# Interface replacements in a minibinder against a CRISPR-associated protein

The target is a CRISPR-associated protein from Eubacteriales, or possibly one domain of it.

Target sequence: MNFINLSNHPSSGWGEEQKQAAKQWGTIIDYPFPEVNAQSSTQNIKELAETIVISVLKKNPSAIMCQGEMTLTYQLVKLFKEKGLTVLAACSERKISETILPDGTYQKKAVFQFVKFREY

Starting binder sequence: SLEAKFLAGFSKLLAVAKAAGEKMKTASPEEREALEQKLVKMAEGLVEKYGEAVKNMSWSTKNKLLRRIAKDDGSDALIPAVNKLFYSQ

Structure prediction before any mutation:
């Protein structure tokens, strides 16, 4: 059984905590989230979702992290849940880090830290 | 037409992918990855050669082509790659 990372954030870039959380469901397999053309109709998105589900199911998922374009994400989550699969999103905290540069000016930087997976 | 030539090449790609899928049933992980990489490279070459025809195809047509890939055993590695190629045209 596998944990499918259906997103555009490859697991190689995840912190160790996120990797370990995903491994509770199985081996992590990356599956890039499909690009969605803005010209696509609602029906095109539904059809694309059905195609992606067929492809993802071949990877023997126990859980799927699904994050991407909102209208396709909704259709994917709906279809995966109808098949009884656990579908998750990564929850992160946005934190502001401030540093004083050598010239005395401030630099603000947003840092995102993984907290947990949450079910759809 | 350029579209007809692309579709002929796409059908050939699917035939190669179906044959590769049979080999993948008994392939090692390394052999499977090599076969998948070969299929992705074929798809890249096809879209590069006929990029203008791909750019002009409707998304309904593109989705039908993606669905054909998804139904074949051993070609599911092509779905994300081909979708990305279709998007980038």
């Amino acid at each position: 059984m596998n944990f499918i990372n259906l997103s555009n954030h490859p697991s190689s870039g995840w912190g160790e905590e996120q990797k370990q959380a995903a491994k509770q469901w199985g081996t992590i397999i990356d599956y890039p989230f499909p690009e969605v053309n803005a010209q696509s109709s609602t029906q095109n998105i539904k059809e694309l979702a059905e195609t992606i589900v067929i492809s993802v199911l071949k990877k023997n998922p126990s859980a799927i992290m699904c994050q991407g374009e909102m209208t396709l994400t909704y259709q994917l989550v709906k279809l995966f849940k109808e098949k009884g699969l656990t579908v998750l999103a990564a929850c992160s905290e946005r934190k502001i880090s401030e540093t004083i540069l050598p010239d005395g000016t401030y630099q603000k930087k947003a840092v995102f830290q993984f907290v947990k997976f949450r079910e759809y | 037409s350029l579209e007809a030539k692309f579709l002929a090449g796409f059908s050939k790609l699917l035939a190669v992918a179906k044959a590769a899928g049979e080999k993948m049933k008994t392939a090692s992980p390394e052999e499977r990855e090599a076969l998948e990489q070969k299929l992705v490279k074929m798809a890249e070459g096809l879209v590069e050669k006929y990029g203008e025809a791909v750019k002009n195809m409707s998304w309904s047509t593109k989705n039908k082509l993606l669905r054909r890939i998804a139904k074949d055993d051993g070609s599911d590695a092509l779905i994300p790659a081909v979708n990305k190629l279709f998007y980038s045209q």

All structures and effects on binding described here are computed, not measured, and rest on how a prediction of the complex rates its interface.

## Binder helix 4 and the following loop

Arg67Gln is predicted to weaken binding relative to the starting design, which serves as the reference until a mutant improves on it. Arg67, in binder helix 4, forms a salt bridge with target Glu50, hydrogen-bonds to the backbone of target Glu47, and both hydrogen-bonds to and rests against target Thr51. The shorter, neutral glutamine only grazes Thr51, suggesting that reach and positive charge matter here.

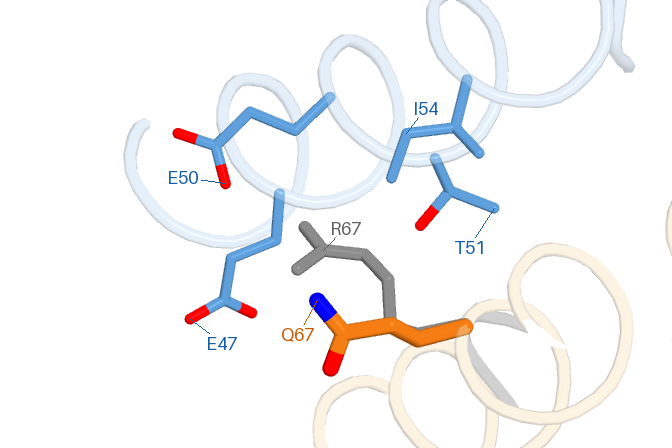
Arg67Gln with target Glu47, Glu50, Thr51 and Ile54, showing the old side chain in gray, the new one in orange and target residues in blue. The close-ups each come from a single predicted structure, whose polar contacts are dashed; the text goes by what most predictions agree on, which may be fewer bonds.

Consider Leu66Val, which greatly worsens predicted binding. Leu66, also in helix 4, lies lightly against target Leu48 and Thr51, whereas the valine mutant cannot be placed reliably on the target. Such light contacts hardly explain the loss, but the shape of leucine may help seat the helix.

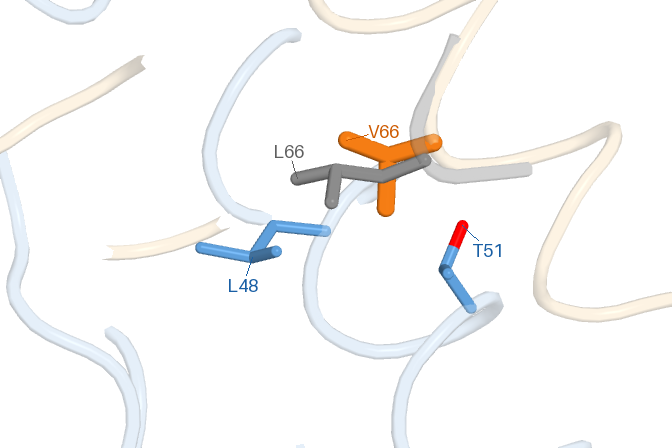
Leu66Val, laid onto the reference pose, with target Leu48 and Thr51.

With Leu66Ile, binding is expected to fall far below that of the reference. The light contact with target Leu48 and Thr51 again gives way to an uncertain binding mode. Isoleucine matches leucine in size and hydrophobicity but branches closer to the backbone, so shape is the likely requirement, and Leu66 stays.

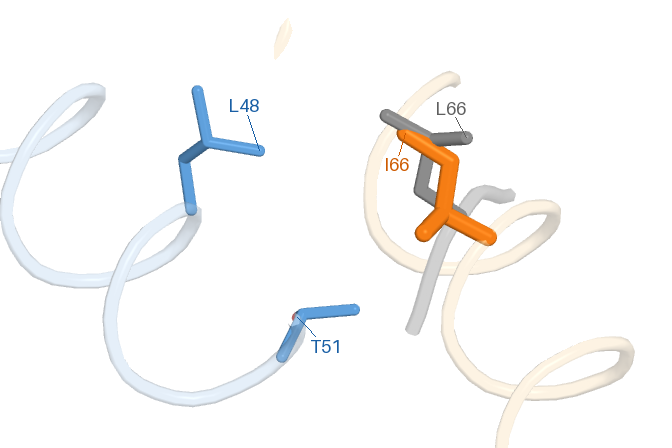
Leu66Ile with target Leu48 and Thr51.

The Asp76Leu mutant, modelled in complex with the target, appears to be a much weaker binder. Asp76, in the binder loop between helices 4 and 5, lies against target Lys58 and forms a salt bridge with target Lys59. Leucine cannot pair with a positive charge, which may be why no dependable arrangement of the complex emerges.

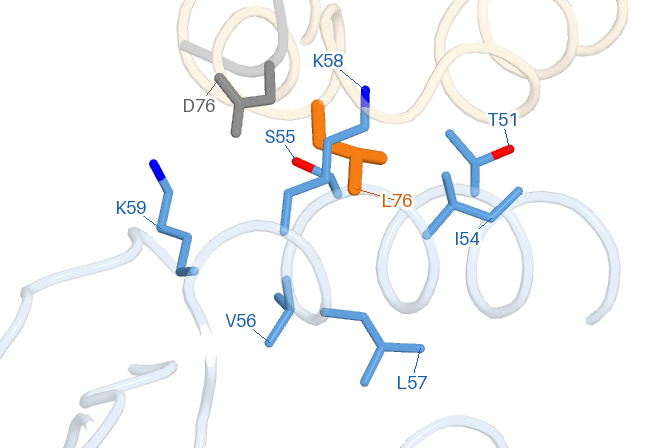
Asp76Leu, laid onto the reference pose, with target residues including Ser55, Lys58 and Lys59.

## Binder helix 5 and the facing target surface

Tyr87Gly seems to hurt binding severely in the prediction. The ring of Tyr87, in binder helix 5, covers the target loop at Glu35, Val36 and Asn37, and without it the binder's placement is uncertain. Glycine both removes this surface and tends to loosen helices, and either effect could contribute.

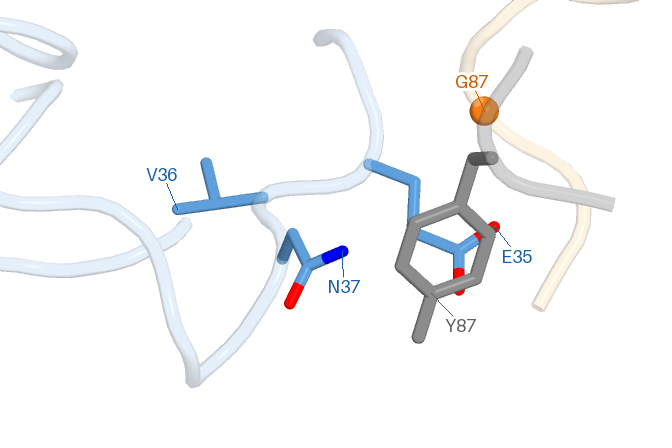
Tyr87Gly with target Glu35, Val36 and Asn37.

Within the binder, the Ile79Leu replacement increases predicted affinity for the target. The packing of this helix 5 residue shifts from target Ser55 to target Thr51, while binder Pro80 loses its packing against target Tyr31 and Pro32. Leucine may fit the target helix better, and it generally favors helical structure more than isoleucine does. This mutant becomes the reference.

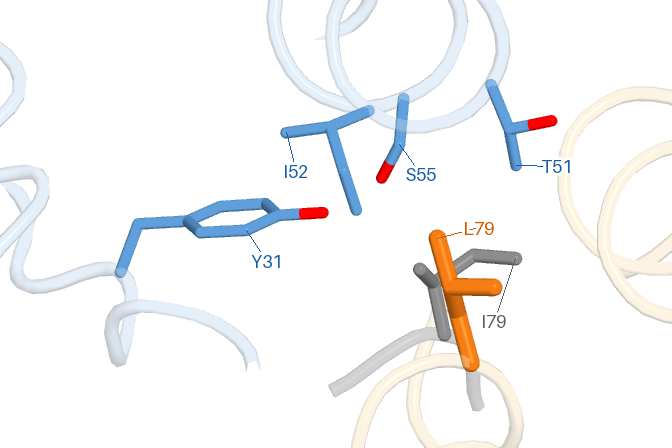
Ile79Leu with target Tyr31, Thr51, Ile52 and Ser55.

Lys84Phe sharply weakens computed binding. Lys84, in binder helix 5, rests against target Glu35, whereas the phenylalanine mutant has no well-defined position on the target. Although the reference shows no salt bridge here, a flexible, positive side chain probably suits this acidic neighbor better than a nonpolar ring.

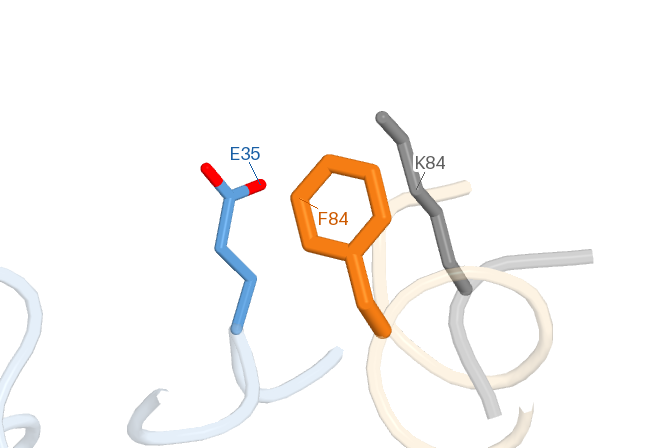
Lys84Phe with target Glu35.

Consider Asn83Trp, which makes modelled binding much worse. Asn83, in binder helix 5, hydrogen-bonds to the backbone of target Glu35. Tryptophan keeps that bond and adds packing against target Pro34 and Leu48, while binder Asn63 gains a hydrogen bond to target Glu47. These gains do not explain the outcome; the large ring may be difficult to accommodate.

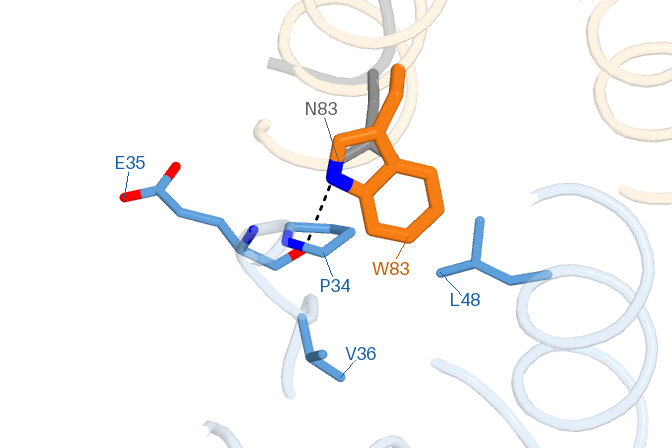
Asn83Trp with target Pro34, Glu35, Val36 and Leu48.

Once Asn83His is introduced, binding is expected to decrease relative to the reference. Histidine also preserves the bond to the backbone of target Glu35, and it lies against that residue and target Pro34. Again the contacts offer no clear cause, but a milder loss with the smaller ring is consistent with a preference for a compact polar residue. Asn83 is retained.

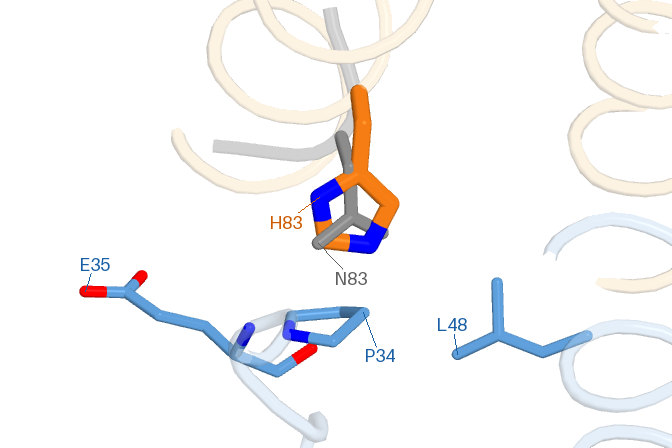
Asn83His with target Pro34, Glu35 and Leu48.

## The target helix and the loop that precedes it

Modelled with the target, the Ala70Trp mutant appears to bind far more weakly. Ala70, in binder helix 4, sits against target Ile54, and its backbone hydrogen-bonds to target Lys58. With tryptophan the prediction does not settle on a reliable complex, plausibly because the helices approach too closely here to admit a bulky ring.

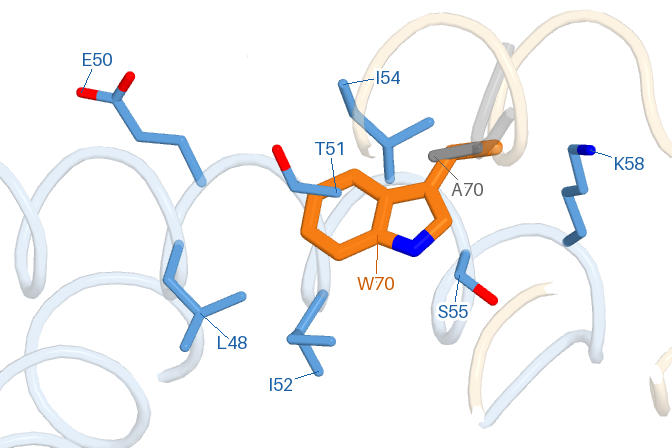
Ala70Trp, laid onto the reference pose, with target residues including Thr51, Ile54, Ser55 and Lys58.

Tyr87Phe seems to help predicted binding. Without its hydroxyl, the ring only brushes target Glu35, Val36 and Asn37, against which tyrosine packs. Elsewhere, binder Trp59 gains a hydrogen bond to target Ser40 and packing against target Glu47 and Leu48. Binder Asn63 loses its bond to the backbone of target Asn44, and binder Leu79 no longer packs against target Thr51. The benefit may therefore come from a resettling of the interface more than from the ring's own contacts. The new reference carries both Ile79Leu and Tyr87Phe.

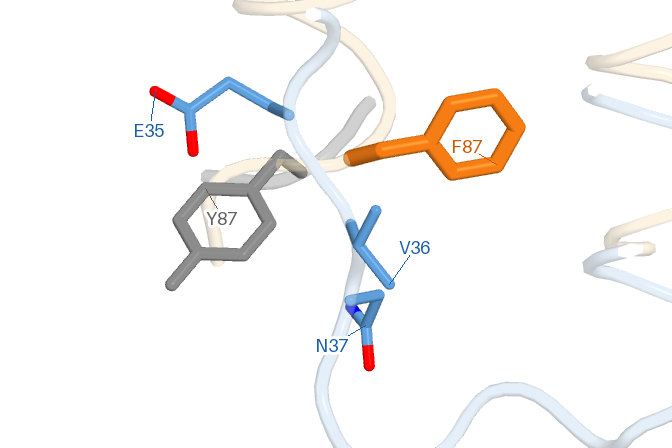
Tyr87Phe with target Glu35, Val36 and Asn37.

In the binder, the Arg67Leu replacement decreases computed affinity. Leucine still lies against target Thr51, but gives up arginine's salt bridge to target Glu50, its hydrogen bonds to target Glu47 and Thr51, and its packing against target Ile54. Nonpolar contact alone is apparently a poor substitute.

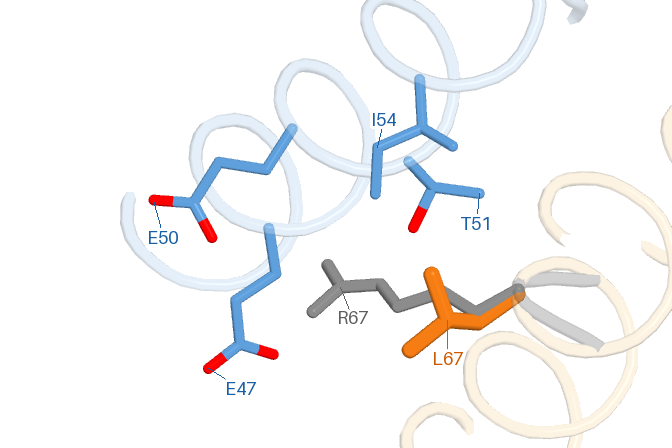
Arg67Leu with target Glu47, Glu50, Thr51 and Ile54.

Asp72Leu improves predicted binding. At this binder loop position, aspartate and leucine alike make only marginal contact with target Lys58. Binder Leu66 now packs against target Thr51, while the backbone of binder Ala70 loses its hydrogen bond to Lys58. The local contacts leave the gain unexplained, though the altered loop may adjust how helix 4 sits. Asp72Leu is carried into the reference.

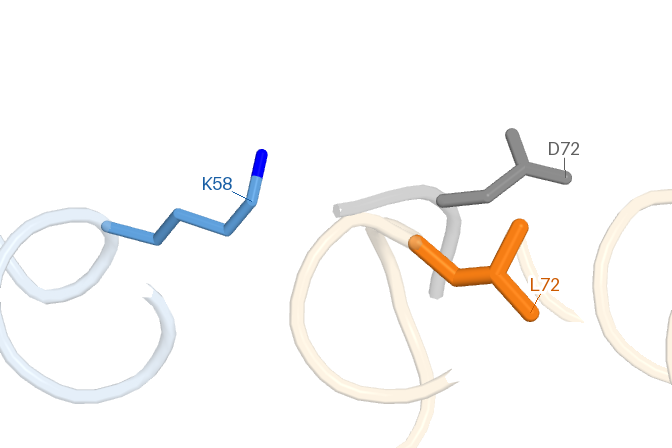
Asp72Leu with target Lys58.

Consider Arg67Ser, which is expected to worsen binding greatly. Serine makes none of arginine's polar contacts with the target and only skims target Thr51 and Ile54. Packing is also lost between binder Ala70 and target Ile54, and between binder Pro80 and target Pro32. Removing both the charge and most of the side chain seems to loosen the interface well beyond this position.

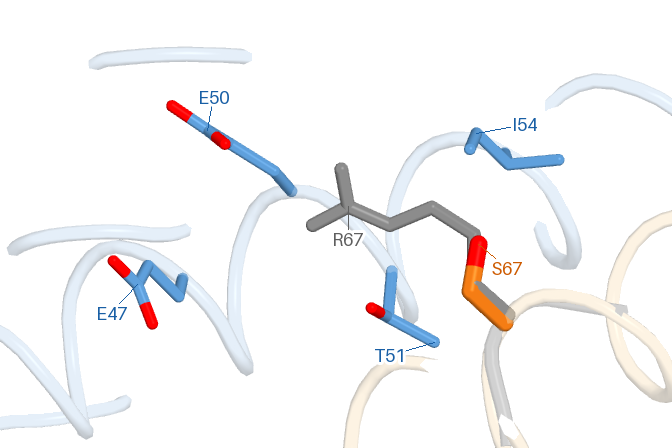
Arg67Ser with target Glu47, Glu50, Thr51 and Ile54.

With Leu79Gln, binding is expected to drop steeply relative to the reference. Binder Leu79 lightly contacts target Tyr31, Ile52 and Ser55, whereas the glutamine mutant cannot be positioned with confidence. A polar amide is probably costly in this partly hydrophobic setting, so Leu79 remains.

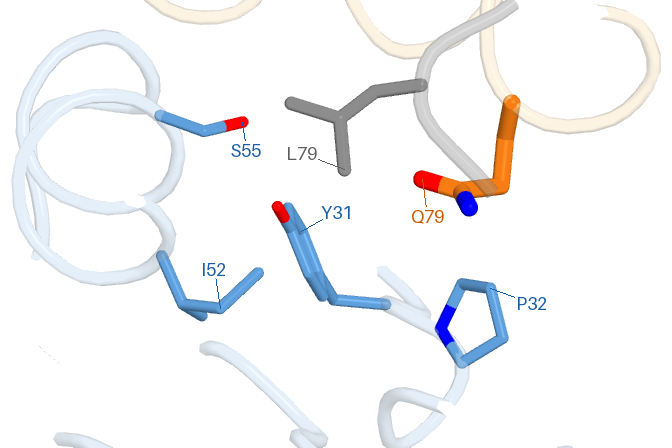
Leu79Gln, laid onto the reference pose, with target Tyr31, Pro32, Ile52 and Ser55.

The Arg67Tyr mutant is seemingly a weaker binder in the modelled complex. Tyrosine keeps the packing against target Ile54 but not the interactions with target Glu47, Glu50 and Thr51. Binder Asn63 also loses its bond to the Glu47 backbone, and binder Lys71 its packing against Ile54. A long side chain with a hydroxyl apparently cannot stand in for arginine's charged tip.

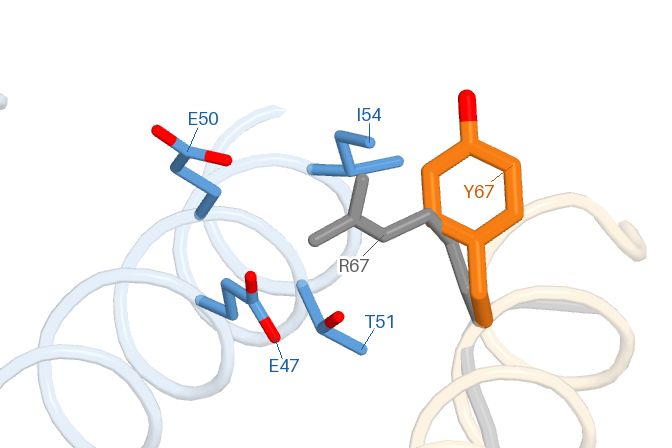
Arg67Tyr with target Glu47, Glu50, Thr51 and Ile54.

Leu66Phe seems to hurt computed binding badly. Where leucine packs against target Thr51, phenylalanine also reaches target Leu48 and Ile52. However, binder Asn63 loses its bond to the backbone of target Glu47, and binder Ala70 its packing against target Ile54. The ring may displace helix 4, consistent with the need for leucine's shape inferred from the valine and isoleucine mutants.

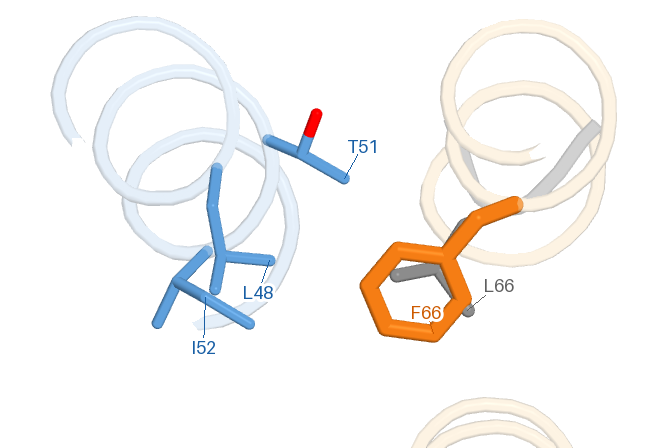
Leu66Phe with target Leu48, Thr51 and Ile52.

## The interface as a whole

The best design combines Asp72Leu, Ile79Leu and Tyr87Phe. It is predicted to bind far better than the starting design, and its interface is modelled with confidence.

Final binder sequence: SLEAKFLAGFSKLLAVAKAAGEKMKTASPEEREALEQKLVKMAEGLVEKYGEAVKNMSWSTKNKLLRRIAKLDGSDALLPAVNKLFFSQ

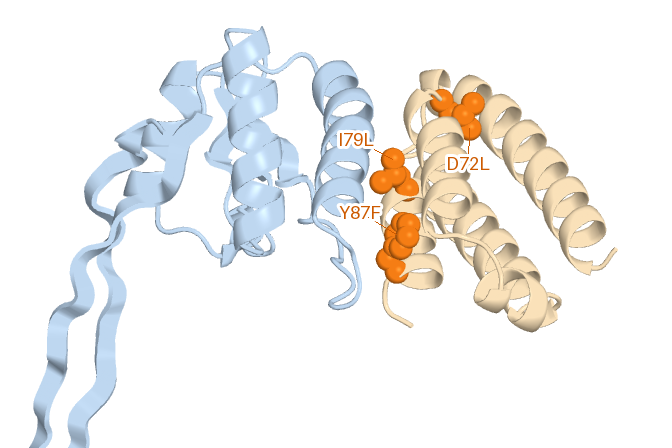
The whole final complex, with the target in pale blue, the binder in pale orange and the side chains that differ from the start as orange spheres.

The predictions favor a binder whose helix 4 lies closely along the target helix. Binder Arg67 engages target Glu47, Glu50, Thr51 and Ile54, and outperforms glutamine, leucine, tyrosine and especially serine. Beside it, the preferred residues are leucine at 66 and the small alanine at 70. Binder Trp59 and Asn63 add hydrogen bonds, although neither is varied here. In the following loop, binder Asp73 and Asp76 pair with target Lys58 and Lys59 respectively, while position 72 does better with leucine than with aspartate.

On binder helix 5, the predictions favor hydrophobic leucine at 79, compact asparagine at 83 to bond with the backbone of target Glu35, lysine at 84 beside that glutamate, and phenylalanine at 87. They disfavor removing the charge at 67, 76 or 84, placing rings at 66, 70 or 83, branching close to the backbone at 66, and using glutamine at 79 or glycine at 87. Added bulk at 66 or 83 is predicted to weaken binding even when it enlarges the contact with the target.